# Tuning a nanobody against a plasmid stabilization protein

A phenylalanine, flanked by leucine and methionine, marked a hydrophobic patch on the helical face of the target, a plasmid stabilization system protein from Flavobacteriales. Charged residues and a β-strand lay nearby.

Target sequence: MRYNLVILDQAQEEINQAYKYYLEISFSVMKSFDDQLEKAYQSLETNPFFQFRYKRLRALPFKSFPYMIFFDINEEEKVVYIYSVFNTNQSPEKYPDR

Starting nanobody: QVQLVESGGGLVQPGGSLRLSCAASGISSFIYLAGWYRQAPGKQRELVARSFGGPLIAYADSVKGRFTISRDNDKSTVYLQMNSLKPEDTAVYYCNIIARADEESGFYLSWGQGTQVTVSS

Modelled complex:
């Protein structure tokens, strides 16, 4: 079974910001992020039934980068809507000892 | 549905040049992100060039100064100009793009099926 991916505007902007951020470190780090993003896309296309839920969204975390993909599934259309590629470091800004 | 057709590969002598094309159909004529990748036998696929929709372009060190990514949004086509080719550039070259099908749609990621580049004396 295979799903089509639709990347919504917020998610696409977050992806662009991530590419730019990691490119400023090096091409190699940006390439590593790109590789993991592509693996995440492949996972969502083939088996998007991840358990994490936030306001009815599912989540897929990256393994080596502080990002999480928030998405929803339209089973009738066989489409995964990617709502956000969220930088999880943004959440630590609210912790007292940051 | 977005579809990509790659062309321009072939056999070339060291020091030669090739221009790869990646023509997209089913998009709104605006290519938001584009990338060129290559995979040599027995190696992992690697990113060689990426265009981010503005003036920012990234190149792998191994191709910097020799390869140039560009695009023509009116033709929905991404190019890779490859100069001063070396035997180690031998690989299957793939493009991908992220583009809208129309102004109201989200973004779609598409991959080409690849074009062979062989650099040999």
């Amino acid at each position: 079974m295979r799903y089509n991916l639709v990347i919504l505007d917020q998610a696409q902007e977050e992806i662009n910001q991530a590419y730019k951020y990691y490119l400023e470190i090096s091409f190699s780090v940006m390439k590593s992020f790109d590789d993991q993003l592509e693996k995440a896309y492949q996972s969502l296309e083939t088996n998007p039934f991840f358990q994490f839920r936030y306001k009815r969204l599912r989540a897929l975390p990256f393994k080596s980068f502080p990002y999480m993909i928030f998405f929803d599934i339209n089973e009738e259309e066989k489409v995964v809507y990617i709502y956000s590629v969220f930088n999880t470091n943004q959440s630590p800004e609210k912790y007292p000892d940051r | 549905q977005v579809q990509l057709v790659e062309s321009g590969g072939g056999l070339v002598q060291p020091g030669g040049s090739l221009r790869l094309s990646c023509a997209a159909s089913g998009i709104s004529s605006f290519i938001y992100l584009a990338g060129w990748y290559r995979q040599a036998p027995g190696k992992q696929r690697e990113l060689v060039a990426r265009s981010f929709g503005g003036p920012l372009i990234a190149y792998a060190d191994s191709v910097k100064g020799r390869f140039t990514i560009s695009r023509d949004n009116d033709k929905s086509t991404v190019y890779l100009q490859m100069n001063s080719l070396k035997p180690e550039d031998t690989a299957v070259y793939y493009c991908n793009i992220i583009a809208r099908a129309d102004e109201e749609s989200g973004f779609y990621l598409s991959w080409g099926q690849g074009t062979q580049v062989t650099v040999s004396s």

Structures and binding effects here were all calculated, with no experimental measurement. Numbering is sequential along each chain, following no antibody scheme.

Initially, the target's F27 met nanobody framework residues L47 and A60, its D34 paired with CDR2's R50, and its strand ran beside CDR3. Below, mutated positions belong to the nanobody, and the residues they contact belong to the target.

## Trial 1

G53P/A58G changed two CDR2 residues: G53 had no lasting contact, while A58 rested on L23 and F27. The pair was predicted to bind better and became the current lead. P53 reached N16, G58 only grazed its neighbors, and the nanobody's L47 and R50 gained contacts with D34 and M30, respectively. Proline may have stiffened the loop while glycine allowed closer seating.

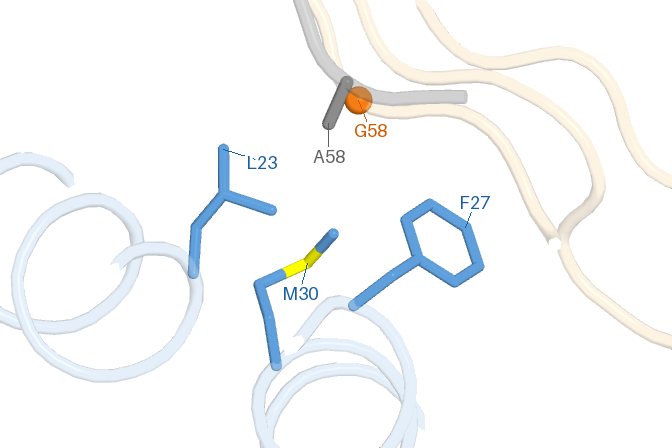
A58G beside target L23, F27 and M30, with the old side chain gray, the new orange and target residues blue. Here and below, any dashes link polar atoms that lie close in one sampled model; a bond that most other predictions lack is treated as absent in the text.

## Trial 2

F52T/G106I/Y108L replaced a ring lying against Y19 and L23, a glycine skimming V6 and I7, and a tyrosine on V6. Computed binding fell sharply. I106 formed a backbone hydrogen bond with I7 and L108 touched Y41, but T52 lost steady contact. Uncovering the hydrophobic helix surface plausibly outweighed the gains.

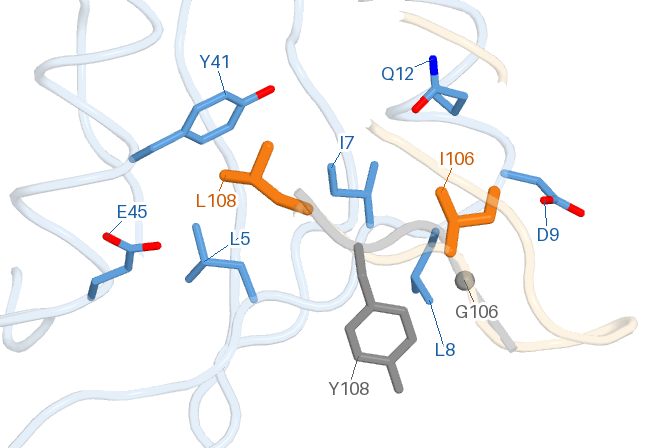
G106I and Y108L near target I7, D9, Q12 and Y41.

## Trial 3

P53G/L109F removed the proline against N16 and enlarged the CDR3 leucine against Y41. The modelled interface deteriorated greatly. G53 let go of N16, while F109 still met Y41. A looser CDR2 or an oversized ring could have been responsible.

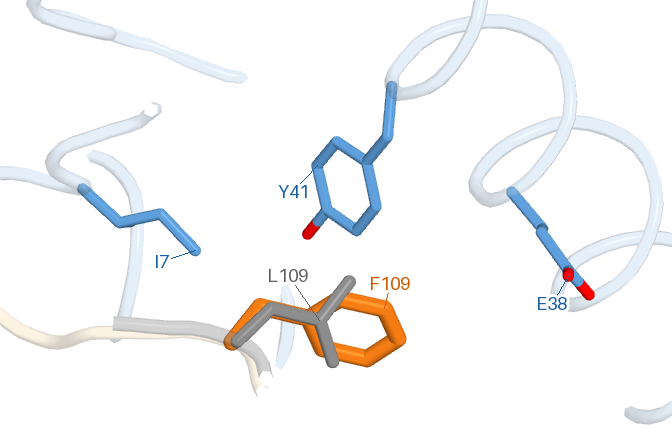
L109F with target I7, E38 and Y41.

## Trial 4

Y32N/P53I/G58A altered a CDR1 tyrosine that touched Q12 and hydrogen-bonded to N16, the proline on N16, and the glycine near L23 and F27. Predicted binding was essentially unchanged, so the current lead stayed. N32 hydrogen-bonded to Q12, I53 covered N16, and A58 regained its packing. The contacts that L47 and R50 had gained in trial 1 vanished, perhaps offsetting any benefit.

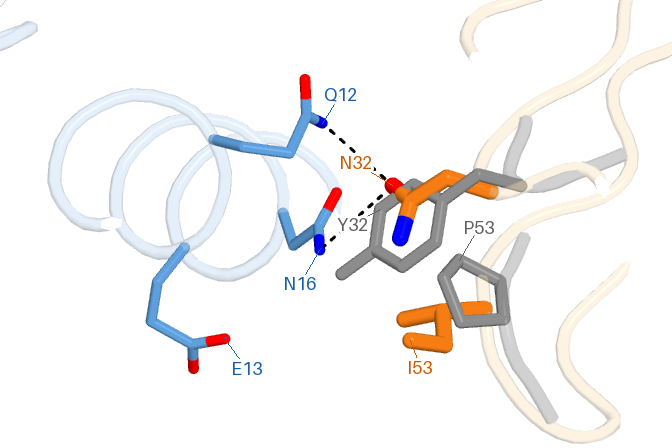
Y32N and P53I beside target Q12, E13 and N16.

## Trial 5

In CDR3, R100S/Y108Q/L109F replaced the residues contacting D9, V6 and Y41, respectively. This was computed to be highly unfavorable. No reliable binding arrangement emerged, leaving the new contacts unknown. Serine could not reproduce arginine's salt bridge to D9, a possible cause, though all three changes were suspects.

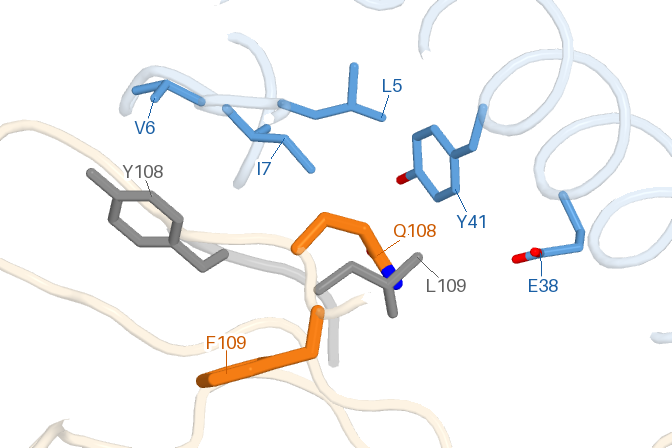
Y108Q and L109F near target V6, I7, E38 and Y41.

## Trial 6

I98T/L109N made two CDR3 side chains polar; I98 had brushed I7 and Q12, and L109 had leaned on Y41. The modelled interface improved, making this the current lead. T98 stayed marginal, N109 kept the Y41 contact, and the nanobody's F52 picked up K20. Polar groups may have suited this interface edge, although the contacts hardly explained the gain.

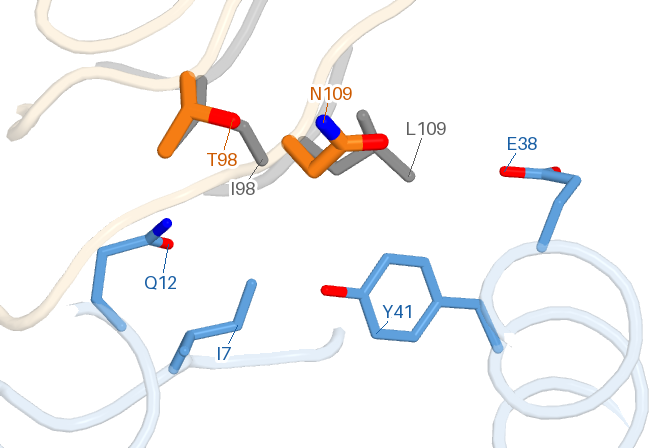
L109N and I98T with target I7, Q12, E38 and Y41.

## Trial 7

P53S/G58A revisited the proline on N16 and the glycine beside L23 and F27. Computed binding held level, and neither mutation was kept. S53 only brushed N16, while A58 packed against L23 and F27. As in trial 4, the nanobody's R50 lost M30, suggesting that alanine traded one contact for another.

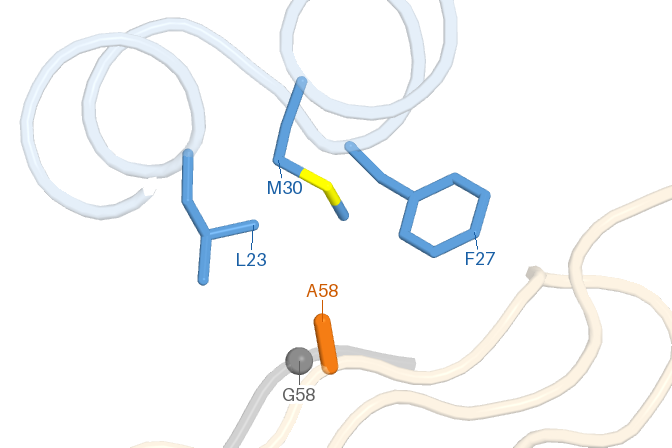
G58A beside target L23, F27 and M30.

## Trial 8

Y32N/F52L/L56E changed the tyrosine then resting on Q12, the phenylalanine across Y19, K20 and L23, and the leucine on K20 and L23. The variant was predicted to bind better and took over as the current lead. N32 hydrogen-bonded to N16, L52 preserved the ring's contacts, and E56 formed a salt bridge with K20. Matching that charge while keeping hydrophobic cover probably helped, though no mutation was tested alone.

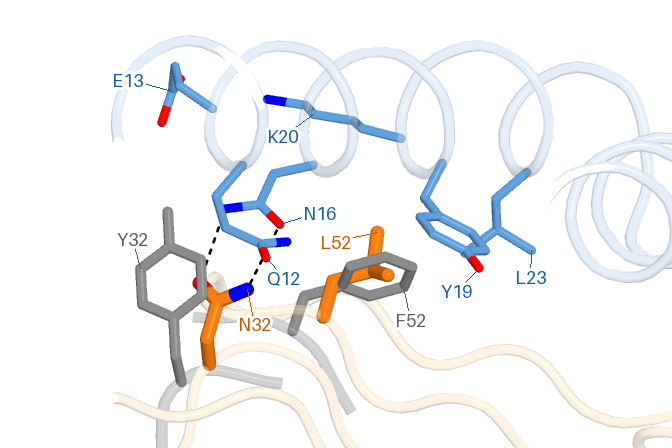
F52L and Y32N near target Q12, N16, Y19, K20 and L23.

## Trial 9

Y59K/F107L replaced a CDR2 tyrosine scarcely touching F27 and a CDR3 phenylalanine that lay on D9 and Q12, its backbone bonded to I7. Computed binding went down. L107 kept the backbone bond and Q12 but lost D9, and K59 found no steady partner. New polar contacts elsewhere apparently could not make up for the lost packing.

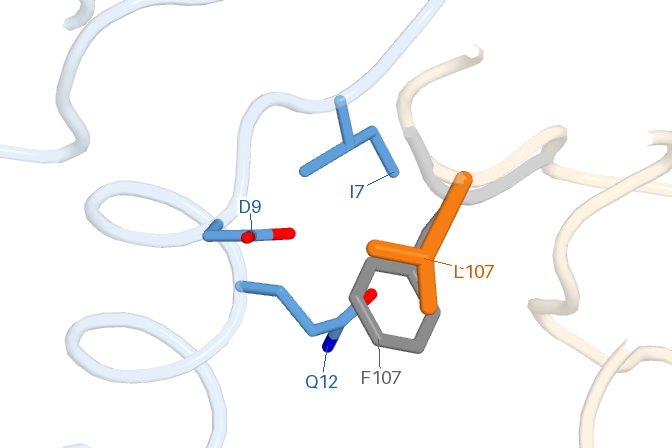
F107L with target I7, D9 and Q12.

## Trial 10

R50W/G58L/G106V replaced the arginine that bridged to D34 and lay on Y19 and M30, plus the glycines near L23/F27 and V6/I7. The design was predicted to bind much worse. W50 retained the packing without the salt bridge, L58 pressed on L23, F27 and M30, and V106 met V6 and L8. The missing charge pair, or crowding from the added bulk, was a likely cost.

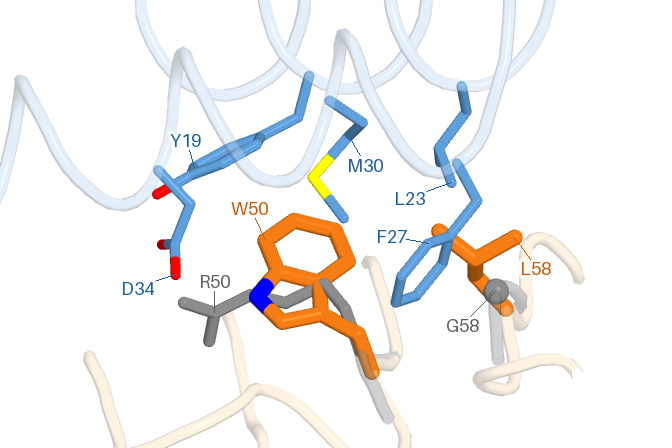
R50W and G58L among target Y19, L23, F27, M30 and D34.

## Trial 11

N32D/S105R added charges at an asparagine contacting Q12 and N16 and a CDR3 serine just reaching D9. The modelled interface was about as good as before, and the current lead remained. D32 hydrogen-bonded to both Q12 and N16, while R105 touched V6 and paired with E77. The cost of stripping water from these charges may have cancelled their new bonds.

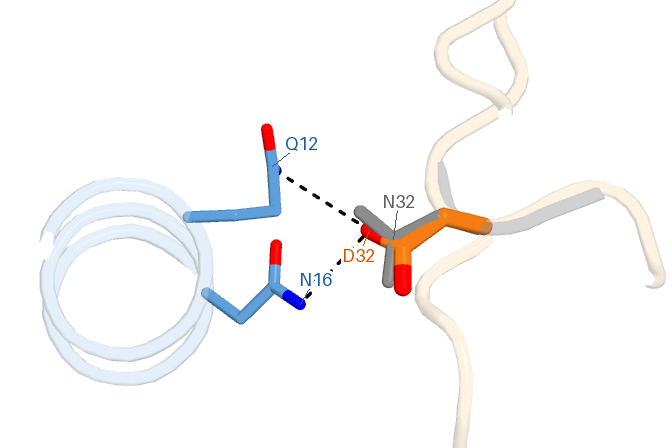
N32D beside target Q12 and N16.

## Trial 12

F30P/P53A changed a CDR1 residue with no persistent contact and the proline on N16. The pair was computed to be neutral and was set aside. P30 made no steady contact either, and A53 still touched N16, suggesting that a methyl group sufficed there.

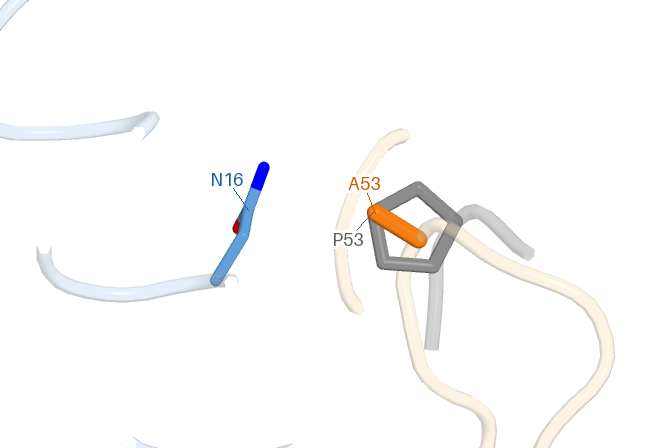
P53A next to target N16.

## Trial 13

L33F/R50E/N109Y altered the CDR1 leucine on Y19, the arginine paired with D34, and the asparagine on Y41. The modelled interface deteriorated. F33 spread over I15, N16 and Y19, and Y109 stayed on Y41, but E50 put a negative charge near D34. Repulsion in place of attraction was the likeliest reason.

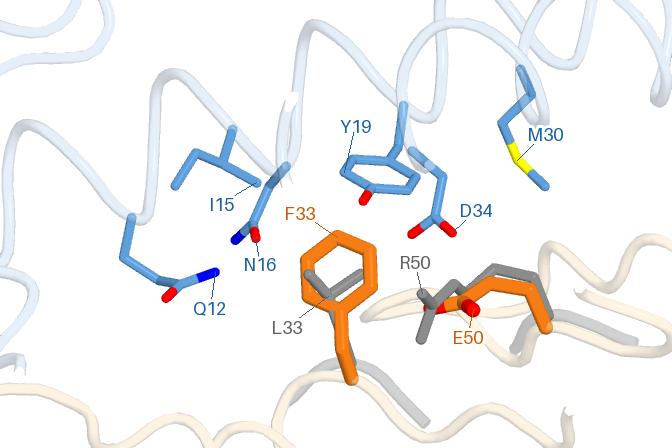
L33F and R50E near target I15, N16, Y19, M30 and D34.

## Trial 14

P53A/I57T swapped the proline on N16 and a CDR2 isoleucine at the fringe of L23. Predicted binding hardly moved, leaving the current lead in place. A53 held N16 and T57 remained peripheral, so the interface presumably noticed little difference.

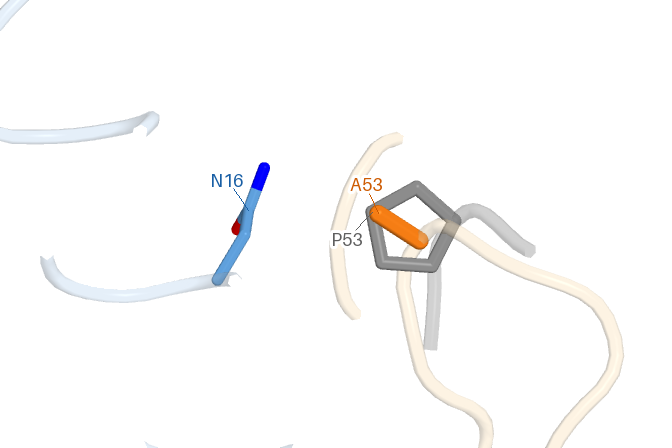
P53A against target N16.

## Trial 15

G58E/Y59R charged two residues that lightly touched the hydrophobic patch, G58 at L23 and F27 and Y59 at F27. Computed binding dropped steeply. The complex could not be modelled with confidence. Glutamate may have been too large and too polar to bury there.

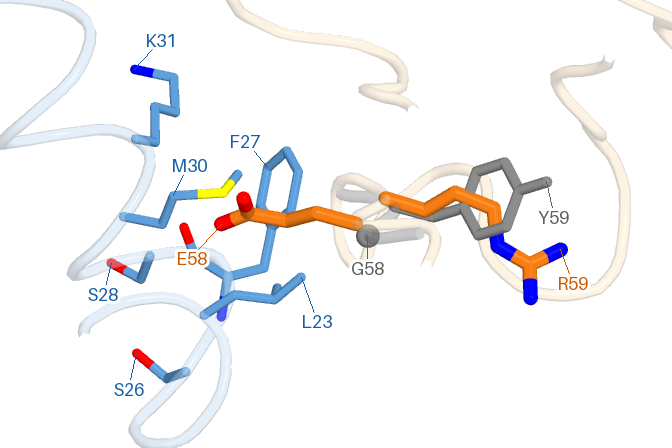
G58E and Y59R laid onto the earlier design's pose, near target L23, F27 and M30.

## Trial 16

L33I/G58E/F107N changed the leucine on Y19, the glycine beside L23 and F27, and the phenylalanine over D9 and Q12. The combination was computed to be strongly unfavorable, again without a trustworthy docked structure. Sharing G58E with trial 15 strengthened the suspicion against that mutation, though losing the F107 ring could also have contributed.

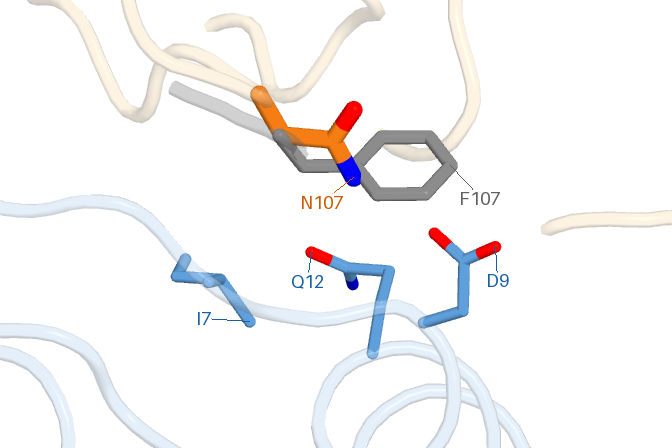
F107N laid onto the earlier design's pose, with target I7, D9 and Q12.

## The final design

The best design came from trial 8 and carried Y32N/F52L/G53P/L56E/A58G/I98T/L109N. Its interface was modelled with confidence, and it was predicted to bind far better than the starting nanobody.

Final nanobody: QVQLVESGGGLVQPGGSLRLSCAASGISSFINLAGWYRQAPGKQRELVARSLPGPEIGYADSVKGRFTISRDNDKSTVYLQMNSLKPEDTAVYYCNITARADEESGFYNSWGQGTQVTVSS

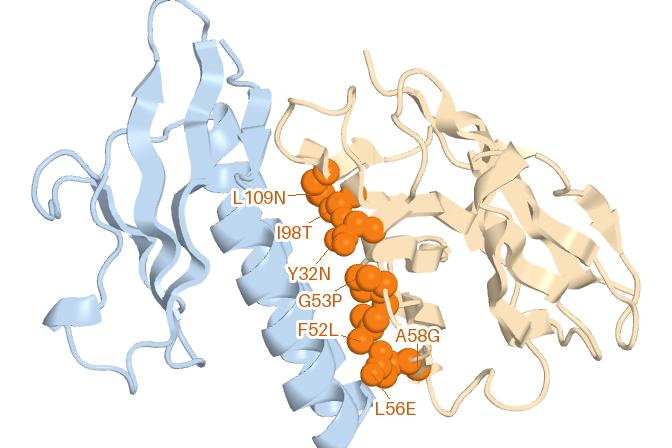
The final complex, with the target pale blue, the nanobody pale orange and side chains differing from the start as orange spheres.

## What the target wants

The predictions favored hydrophobic cover for the target's Y19, L23, F27 and M30, supplied by nanobody L33, L47, L52 and A60, with only glycine or alanine at position 58. They also favored complementary charges: R50 for the target's D34, E56 for its K20, and R100 for its D9.

Near the target's Q12 and N16, nanobody position 32 accepted tyrosine, asparagine or aspartate, and position 53 tolerated several side chains. Along the strand, the preferred design kept F107's ring and its backbone bond to target I7, with Y108 on V6. Nanobody N109 met Y41, while the unvaried Y37 and W111 hydrogen-bonded to D34 and E38.

Because mutations came in groups, the warnings remained inferences. The predictions argued against losing the nanobody's arginine at 50 or 100, its hydrophobic side chain at 52 or its ring at 107, and against bulk or charge at 58 or an aromatic residue at 109.